# Antibody Fv design against a bacterial peptidase A2 domain-containing protein

The target is a bacterial peptidase A2 domain-containing protein: MTKILYTIDRQSGVGMPLVDLKLSKGPKGLTVSALVDSGASLNILPMDVGLELGLVWEEQNYVIDLGGMLQGVQAYGVVLEAQIGDSPPTHLAFAWVNRPSSQIRTLLGQVNFFQEYDVYFYGSEQAFEIKPKSA

Starting Fv, numbered sequentially along each chain: VH: EVKLVESGGGLVKPGGSLKLSCAASGFIISSYTISWVRQTADKRLEWVASIYEGGFKLYSGSVKGRFTISRDIARNILYLQMSSLRSEDTAMYYCARAEGFGLIFDHWGQGTLVTVSS VL: DVVVTQTPLSLPVSLGDQASISCRSSEVLVTSSGRSYIEWYLQKPGQSPKLLIYKVSNRYPGVPDRFSGSGSGTDFTLKISRVEAEDLGVYYCFDGFVPPGKFGGGTKLEIK

Folding the sequences together gives this model.
Amino acid sequence: MTKILYTIDRQSGVGMPLVDLKLSKGPKGLTVSALVDSGASLNILPMDVGLELGLVWEEQNYVIDLGGMLQGVQAYGVVLEAQIGDSPPTHLAFAWVNRPSSQIRTLLGQVNFFQEYDVYFYGSEQAFEIKPKSA
Amino acid sequence: EVKLVESGGGLVKPGGSLKLSCAASGFIISSYTISWVRQTADKRLEWVASIYEGGFKLYSGSVKGRFTISRDIARNILYLQMSSLRSEDTAMYYCARAEGFGLIFDHWGQGTLVTVSS
Amino acid sequence: DVVVTQTPLSLPVSLGDQASISCRSSEVLVTSSGRSYIEWYLQKPGQSPKLLIYKVSNRYPGVPDRFSGSGSGTDFTLKISRVEAEDLGVYYCFDGFVPPGKFGGGTKLEIK
């Protein structure tokens, strides 16, 4: 994977490791800007992003009880096909949360993004690189 | 040596409640994904619930809203609080440790039997 | 939901035979390494399940090399090259991807 420049957050002025993440479920797909966040316990998918992918909130079976800052937020475990850059598509599991993308970003966290990918941060270059782990 | 010991099973009437325990030794439970898996009389196995290293919890749809997984890190004990029990919850309940990301259950306890019967 | 179908339900053998057990998962779930989370467990009479194979083909430490796993797509196989008495019991395949899939219905390996 090629190095990805940080995106400057307009409100804070801080460089953020955002990556274009191509998500799909069956015939539906979209690209979102996902934050690569080693401090997040799991991948997070906002409500409206899941709806755009055709997920139906009322049909979900795998309840997630979120801890920490999201304690009490309703969430379901969902699996999506995900593709980053030219890497082969894989499956990632997300907590599909009852919060809109206006309030929470799509996050790539420890379960299961960092278990599937290595991430290299180059602070002096304000850049990062994502590499699928080998078997 | 990694060891998991379940307890708290027994006979309970439909609609009742029961709390299972799993005492862990040889590892720190907060460093692993720890799960409950149950086995019915026909020998079918079913994943029930998991608590992950980071503390988030995942439940199967079959127990949604009725069971709560939790842990006491200081005592190294995993719990399953069961409520609104049904006859289909009758099973041997195992505590299992997962290695790595997926639910790859590398260590299992001996199980504790829960019977839900009038 | 993922549906995991395991065949046969019962597999009678003579000691020393080769045994083959099939597992079909209704959905193909692929990790970053291109492998699926398909595990195999053995439950001997009176015991809890024990891990044999993880991620399709990896033997868990201490598992004899007469056990092998293979497969791709939706179809997976556990083979035992020479069945020994200690191999008797019920075999389960499991789709361990998060959110977790399901166990297969089990295959009882027993003497003819």

Every structure and binding outcome here is computed, and none is measured.

1. Introducing light F97V and V98T is predicted to lower binding sharply. Originally, F97 in CDR-L3 lies against target V79, H91 and L92, and V98 grazes target V79 and A93. The mutant cannot be placed reliably, so its contacts are unknown, though less hydrophobic cover for this patch is a plausible cost. The starting Fv remains the working design.

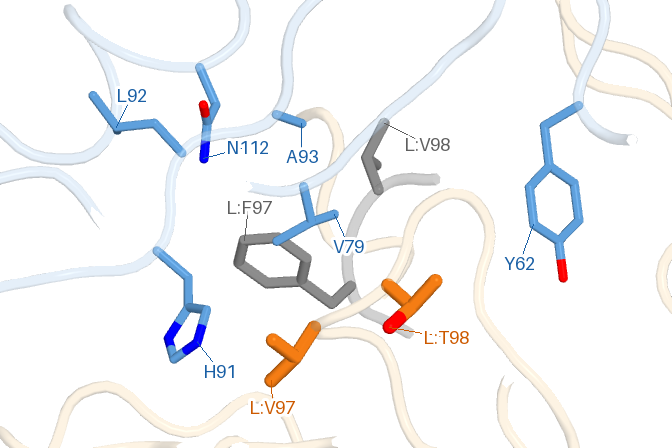
Light F97V and V98T near target V79, H91, L92 and A93, with old side chains gray, new ones orange and target residues blue. The close-ups each come from a single predicted structure, whose polar contacts are dashed; only those that persist from model to model count as bonds in the text.

2. In silico, heavy L58T and G102Y should raise affinity. In CDR-H2, T58 keeps leucine's contact with target Y62 but gives up I64. In CDR-H3, G102 makes no lasting contact, whereas Y102 hydrogen-bonds to target N112 and E116. A hydroxyl reaching these polar side chains is the likelier source of the gain, though neither substitution is tested alone. Both enter the working design.

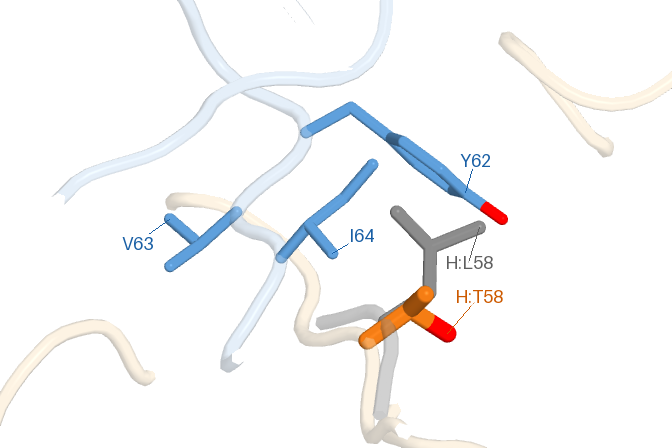
Heavy L58T with target Y62, V63 and I64.

3. If heavy I34M and light F97M are introduced, the predicted verdict is weaker binding. Heavy position 34, in CDR-H1, stays off the target with either residue. Light M97 loses the ring's contacts with target V79 and H91, and light P99 slips off target G77. Either the lost packing or an indirect effect of M34 could be responsible. Neither is kept.

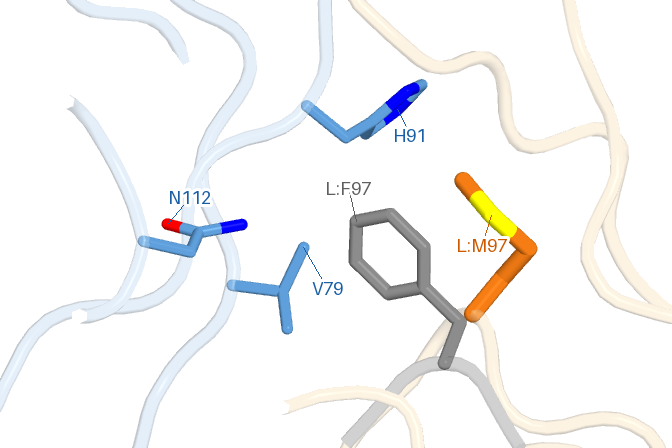
Light F97M with target V79, H91 and N112.

4. For light S32A and P99L, the model expects binding to rise. In CDR-L1, A32 gives up serine's side-chain hydrogen bonds but keeps a backbone bond to target E116 and nestles against T90, E116 and Y117. Neighboring light S33 now bonds to E116. In CDR-L3, L99 covers target Y62, G77, V78 and V79 as proline did, without A93. Both sites may favor nonpolar side chains, and the pair is carried forward.

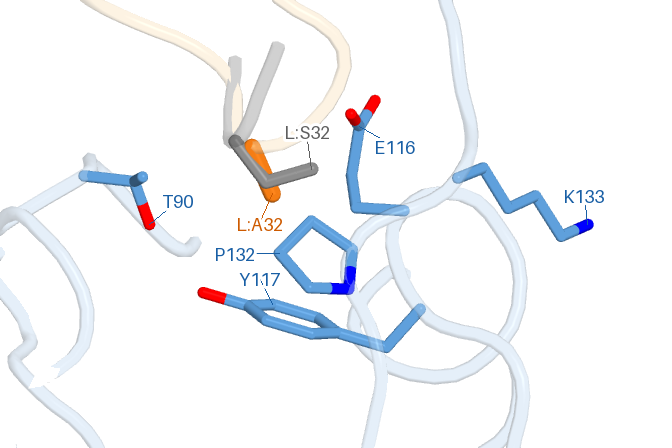
Light S32A with target T90, E116 and Y117.

5. Binding is evaluated for heavy Y59I, heavy Y102R and light S33G, which hurt it in the prediction. I59 preserves the backbone pairing and side-chain contact with target V63. R102 trades tyrosine's hydrogen bonds to target N112 and E116 for an E116 salt bridge and a bond to the Q115 backbone. G33 loses serine's bonds to target E116 and A135. The salt bridge apparently cannot offset the other changes, and the mutant is dropped.

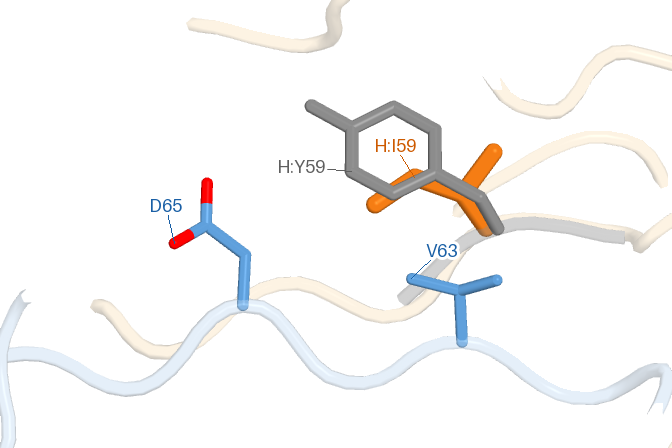
Heavy Y59I with target V63 and D65.

6. Note on heavy F101S and light V30M: predicted binding stays put. In CDR-H3, F101 touches target V111, N112 and Q115, while serine reaches only V111, so the ring seems dispensable in this combination. M30 holds target H91 through its backbone, as valine does, which probably makes the side chain less important. The working design is unchanged.

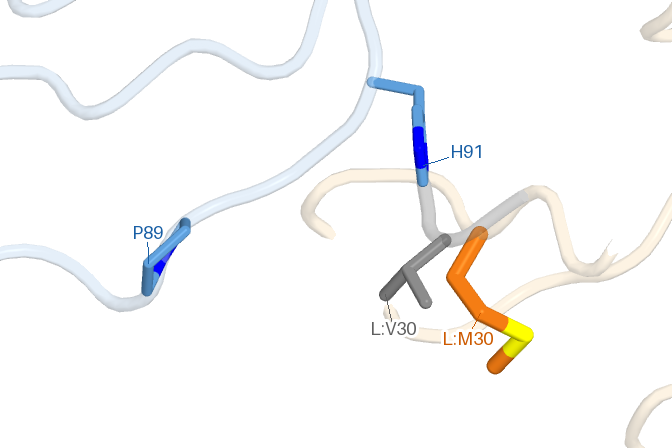
Light V30M with target P89 and H91.

7. Introducing heavy K57M, light R35S and light P100K should leave binding intact, by prediction. M57 keeps the backbone pairing and contact with target D65, suggesting that lysine's charge adds little. S35 loses arginine's hydrogen bond to the backbone of target S134, and K100 rests against target Y62 as proline does. None is adopted.

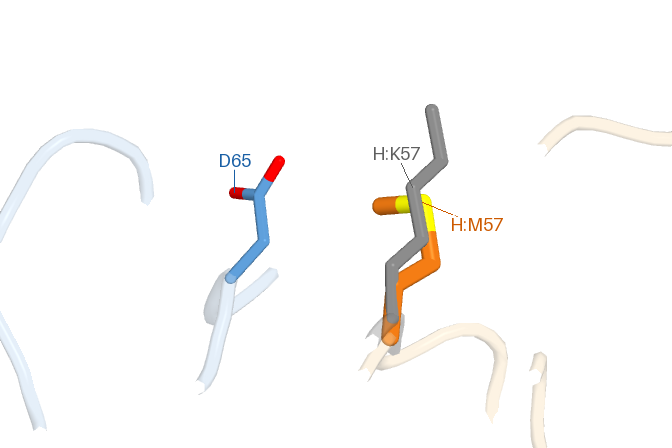
Heavy K57M with target D65.

8. In silico, light F97V and P100S should lower affinity. V97 loses the ring's contact with target H91 and only skims V79. S100 still meets target Y62, but heavy T58 leaves that ring, and light S33 loses its bonds to target E116. Both mutants containing V97 fare worse, hinting that valine is too short here. The pair is discarded.

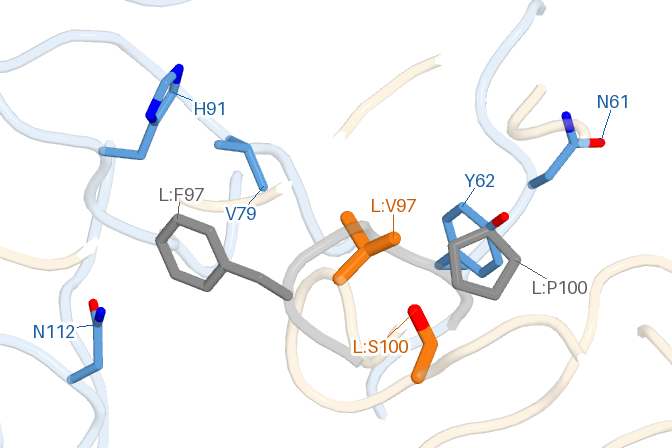
Light P100S and F97V with target Y62, V79 and H91.

9. If heavy T58Q and F101E are introduced, the computed verdict is severely impaired binding. Q58 leaves target Y62 and only brushes V63 and I64. E101 retains target Q115 but loses V111 and N112. Since serine is tolerated at 101, the trouble may be a negative charge near hydrophobic V111 and acidic E116, although Q58 could contribute too. The working design stands.

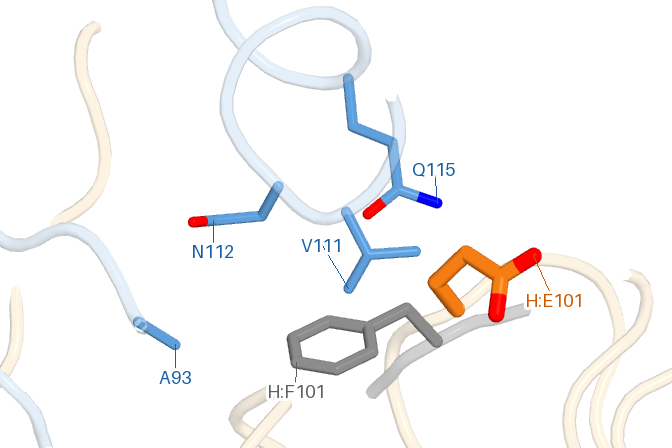
Heavy F101E with target V111, N112 and Q115.

10. For heavy G54A, light F97M and light G101P, the model expects binding to rise. A54 in CDR-H2 comes just within reach of target S41, and M97 has only faint contact with target V79 and H91. P101 meets target Y62, which glycine does not, and may stiffen CDR-L3. Heavy T58 also gains a hydrogen bond to Y62, and light P100 reaches target N61. Since M97 also appears in unfavorable mutant 3, the tighter fit around Y62 is the more plausible explanation. All three join the working design.

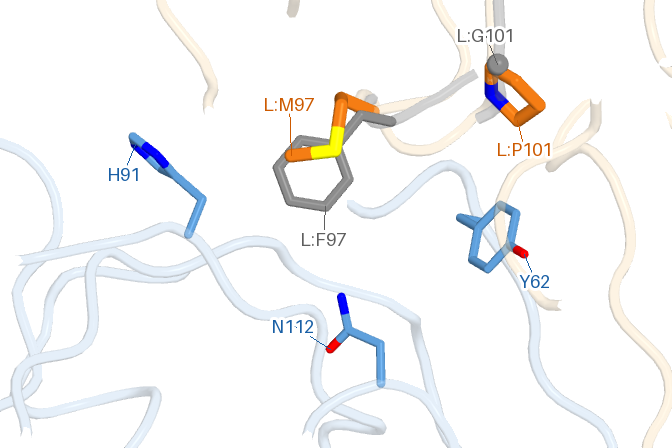
Light F97M and G101P with target Y62, H91 and N112.

11. Binding is evaluated for heavy Y52I and Y59H, which neither help nor hurt it in the model. CDR-H2 position 52 is marginal to the interface with either residue. H59 loses side-chain contact with target V63 but keeps the backbone pairing. Heavy E53 gains contacts with target V111 and Q115, perhaps balancing lost bonds from heavy T58 to target Y62 and heavy Y102 to target E116. Neither substitution is retained.

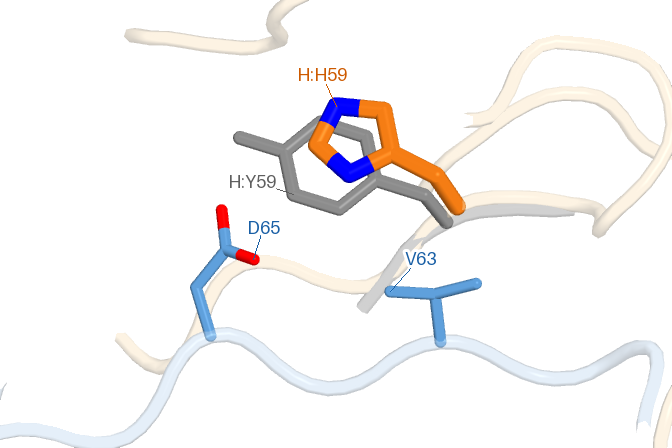
Heavy Y59H with target V63 and D65.

12. Note on light L29F and R35I: computed binding stays level. In CDR-L1, F29 keeps leucine's contact with target H91 and extends to V79. I35 sits against target A135 as arginine does, suggesting that a positive charge is unnecessary there. The extra contact brings no evident benefit, and the working design stays.

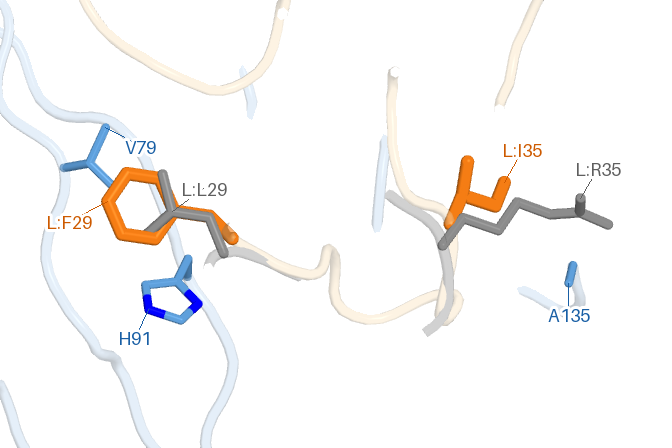
Light L29F and R35I with target V79, H91 and A135.

13. Introducing heavy I34M, heavy T58V and light R35I is expected to lower binding. M34 again makes no lasting contact, and I35 still touches target A135. V58 matches threonine's shape and contacts target Y62 and I64, but has no hydroxyl to bond with Y62. That loss may matter, though mutant 11 tolerates it, and M34 is also suspect because it recurs from mutant 3. The mutant is set aside.

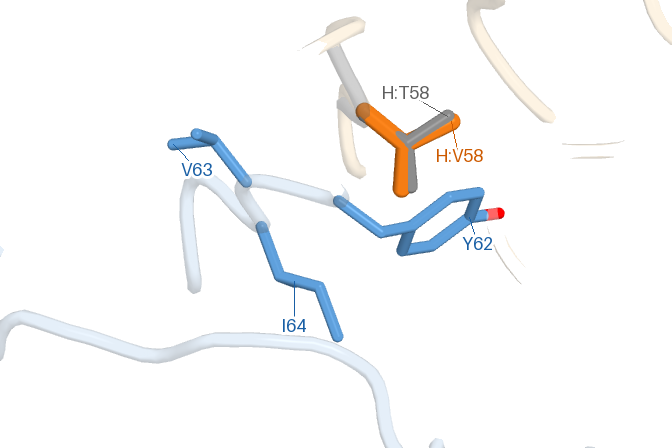
Heavy T58V with target Y62, V63 and I64.

14. In silico, heavy F101L, light E27Y and light L99F should lower affinity. L101 keeps target V111 and exchanges A93 and N112 for Q115. In CDR-L1, where glutamate only grazes target K25, Y27 contacts V79 and hydrogen-bonds to H91. F99 keeps target Y62 and V79 and adds A93, but loses G77 and V78. The rigid ring may fit this strand less closely than leucine. None is carried forward.

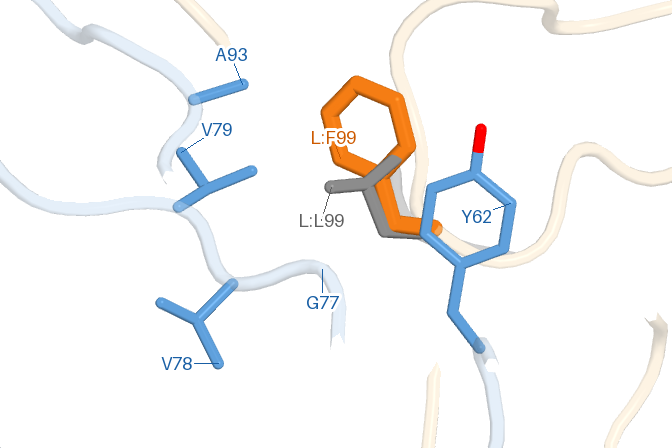
Light L99F with target Y62, G77, V78, V79 and A93.

15. If heavy Y59W, light A32S and light P100G are introduced, the predicted verdict is a large loss of binding. W59 keeps its hold on target V63 and adds D65, while S32 regains side-chain hydrogen bonds to target E116. G100 loses target N61 and nearly leaves Y62, and heavy T58 loses its bond to Y62. A looser CDR-L3 may outweigh the added contacts, though the substitutions are not separated. The working design is unchanged.

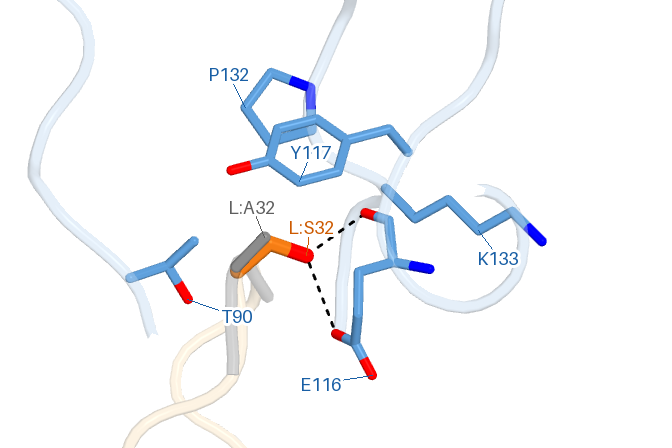
Light A32S with target T90, E116, Y117 and P132.

16. For heavy Y59M and G100L, the model expects binding to hold. Like histidine, M59 pairs with the backbone of target V63 without side-chain contact, again suggesting that the main chain matters most. In CDR-H3, G100 only skims target Q115, and L100 makes no lasting contact. Neither is adopted.

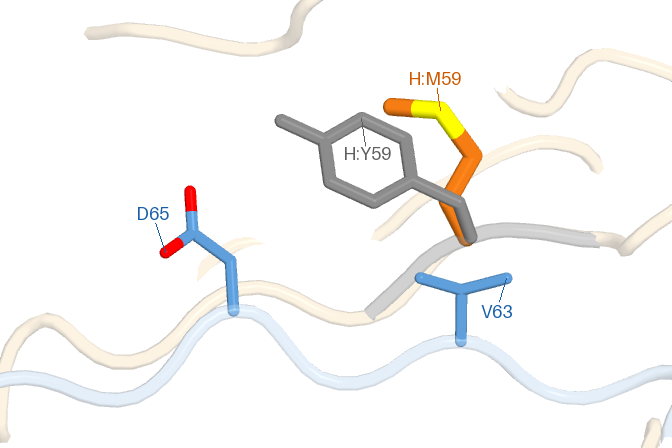
Heavy Y59M with target V63 and D65.

17. Binding is evaluated for light L29H and V30Q, which leave it about the same in the prediction. H29 keeps target H91 and adds V79. Q30 preserves the backbone pairing with H91 and gains a backbone bond to target T90, while light A32 loses its hold on target E116. Gains and losses may cancel, and the pair is not kept.

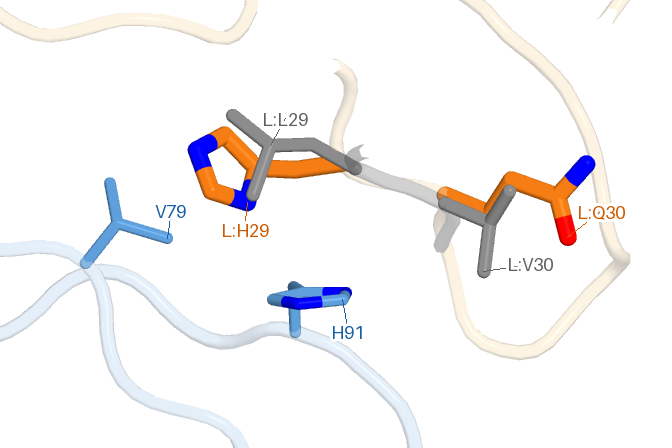
Light V30Q and L29H with target V79 and H91.

The best design overall is mutant 10, with a confidently modelled interface and far better predicted binding than the start. It carries heavy G54A, L58T and G102Y, and light S32A, F97M, P99L and G101P.

Final sequence: VH: EVKLVESGGGLVKPGGSLKLSCAASGFIISSYTISWVRQTADKRLEWVASIYEAGFKTYSGSVKGRFTISRDIARNILYLQMSSLRSEDTAMYYCARAEGFYLIFDHWGQGTLVTVSS VL: DVVVTQTPLSLPVSLGDQASISCRSSEVLVTASGRSYIEWYLQKPGQSPKLLIYKVSNRYPGVPDRFSGSGSGTDFTLKISRVEAEDLGVYYCFDGMVLPPKFGGGTKLEIK

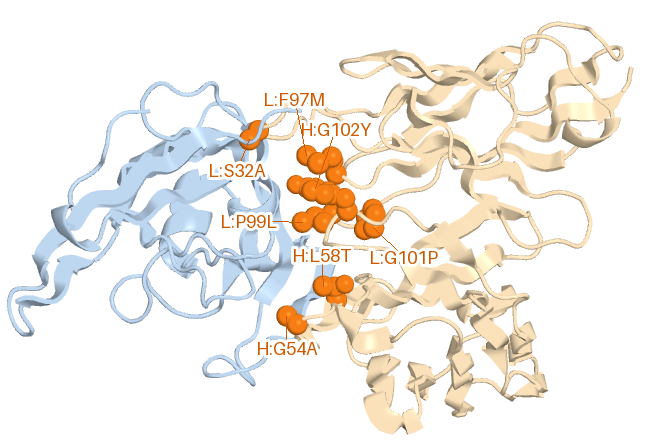
The final complex, with the target pale blue, the binder pale orange and side chains that differ from the start as orange spheres.

The predictions favor a binder that surrounds target Y62, using heavy W47, a small hydroxyl-bearing residue at heavy 58, leucine at light 99 and prolines at light 100 and 101. Light L99 also covers target G77 to V79, and heavy F56 covers target S41, L42 and V111. Backbone pairing joins heavy 57 and 59 to target D65 and V63, and light 30 to target H91, and each of these positions accepts some other side chains. Around target N112 and E116, the favored design has a hydrogen-bonding tyrosine at heavy 102, an uncharged residue at heavy 101 and alanine at light 32.

The predictions argue most strongly against mutants containing light V97, heavy Q58 with E101, or light G100 with S32 and heavy W59. Heavy M34, V58 and R102, and light F99, also occur only in unfavorable mutants. Because every substitution is tested in combination, these preferences for individual residues remain inferences.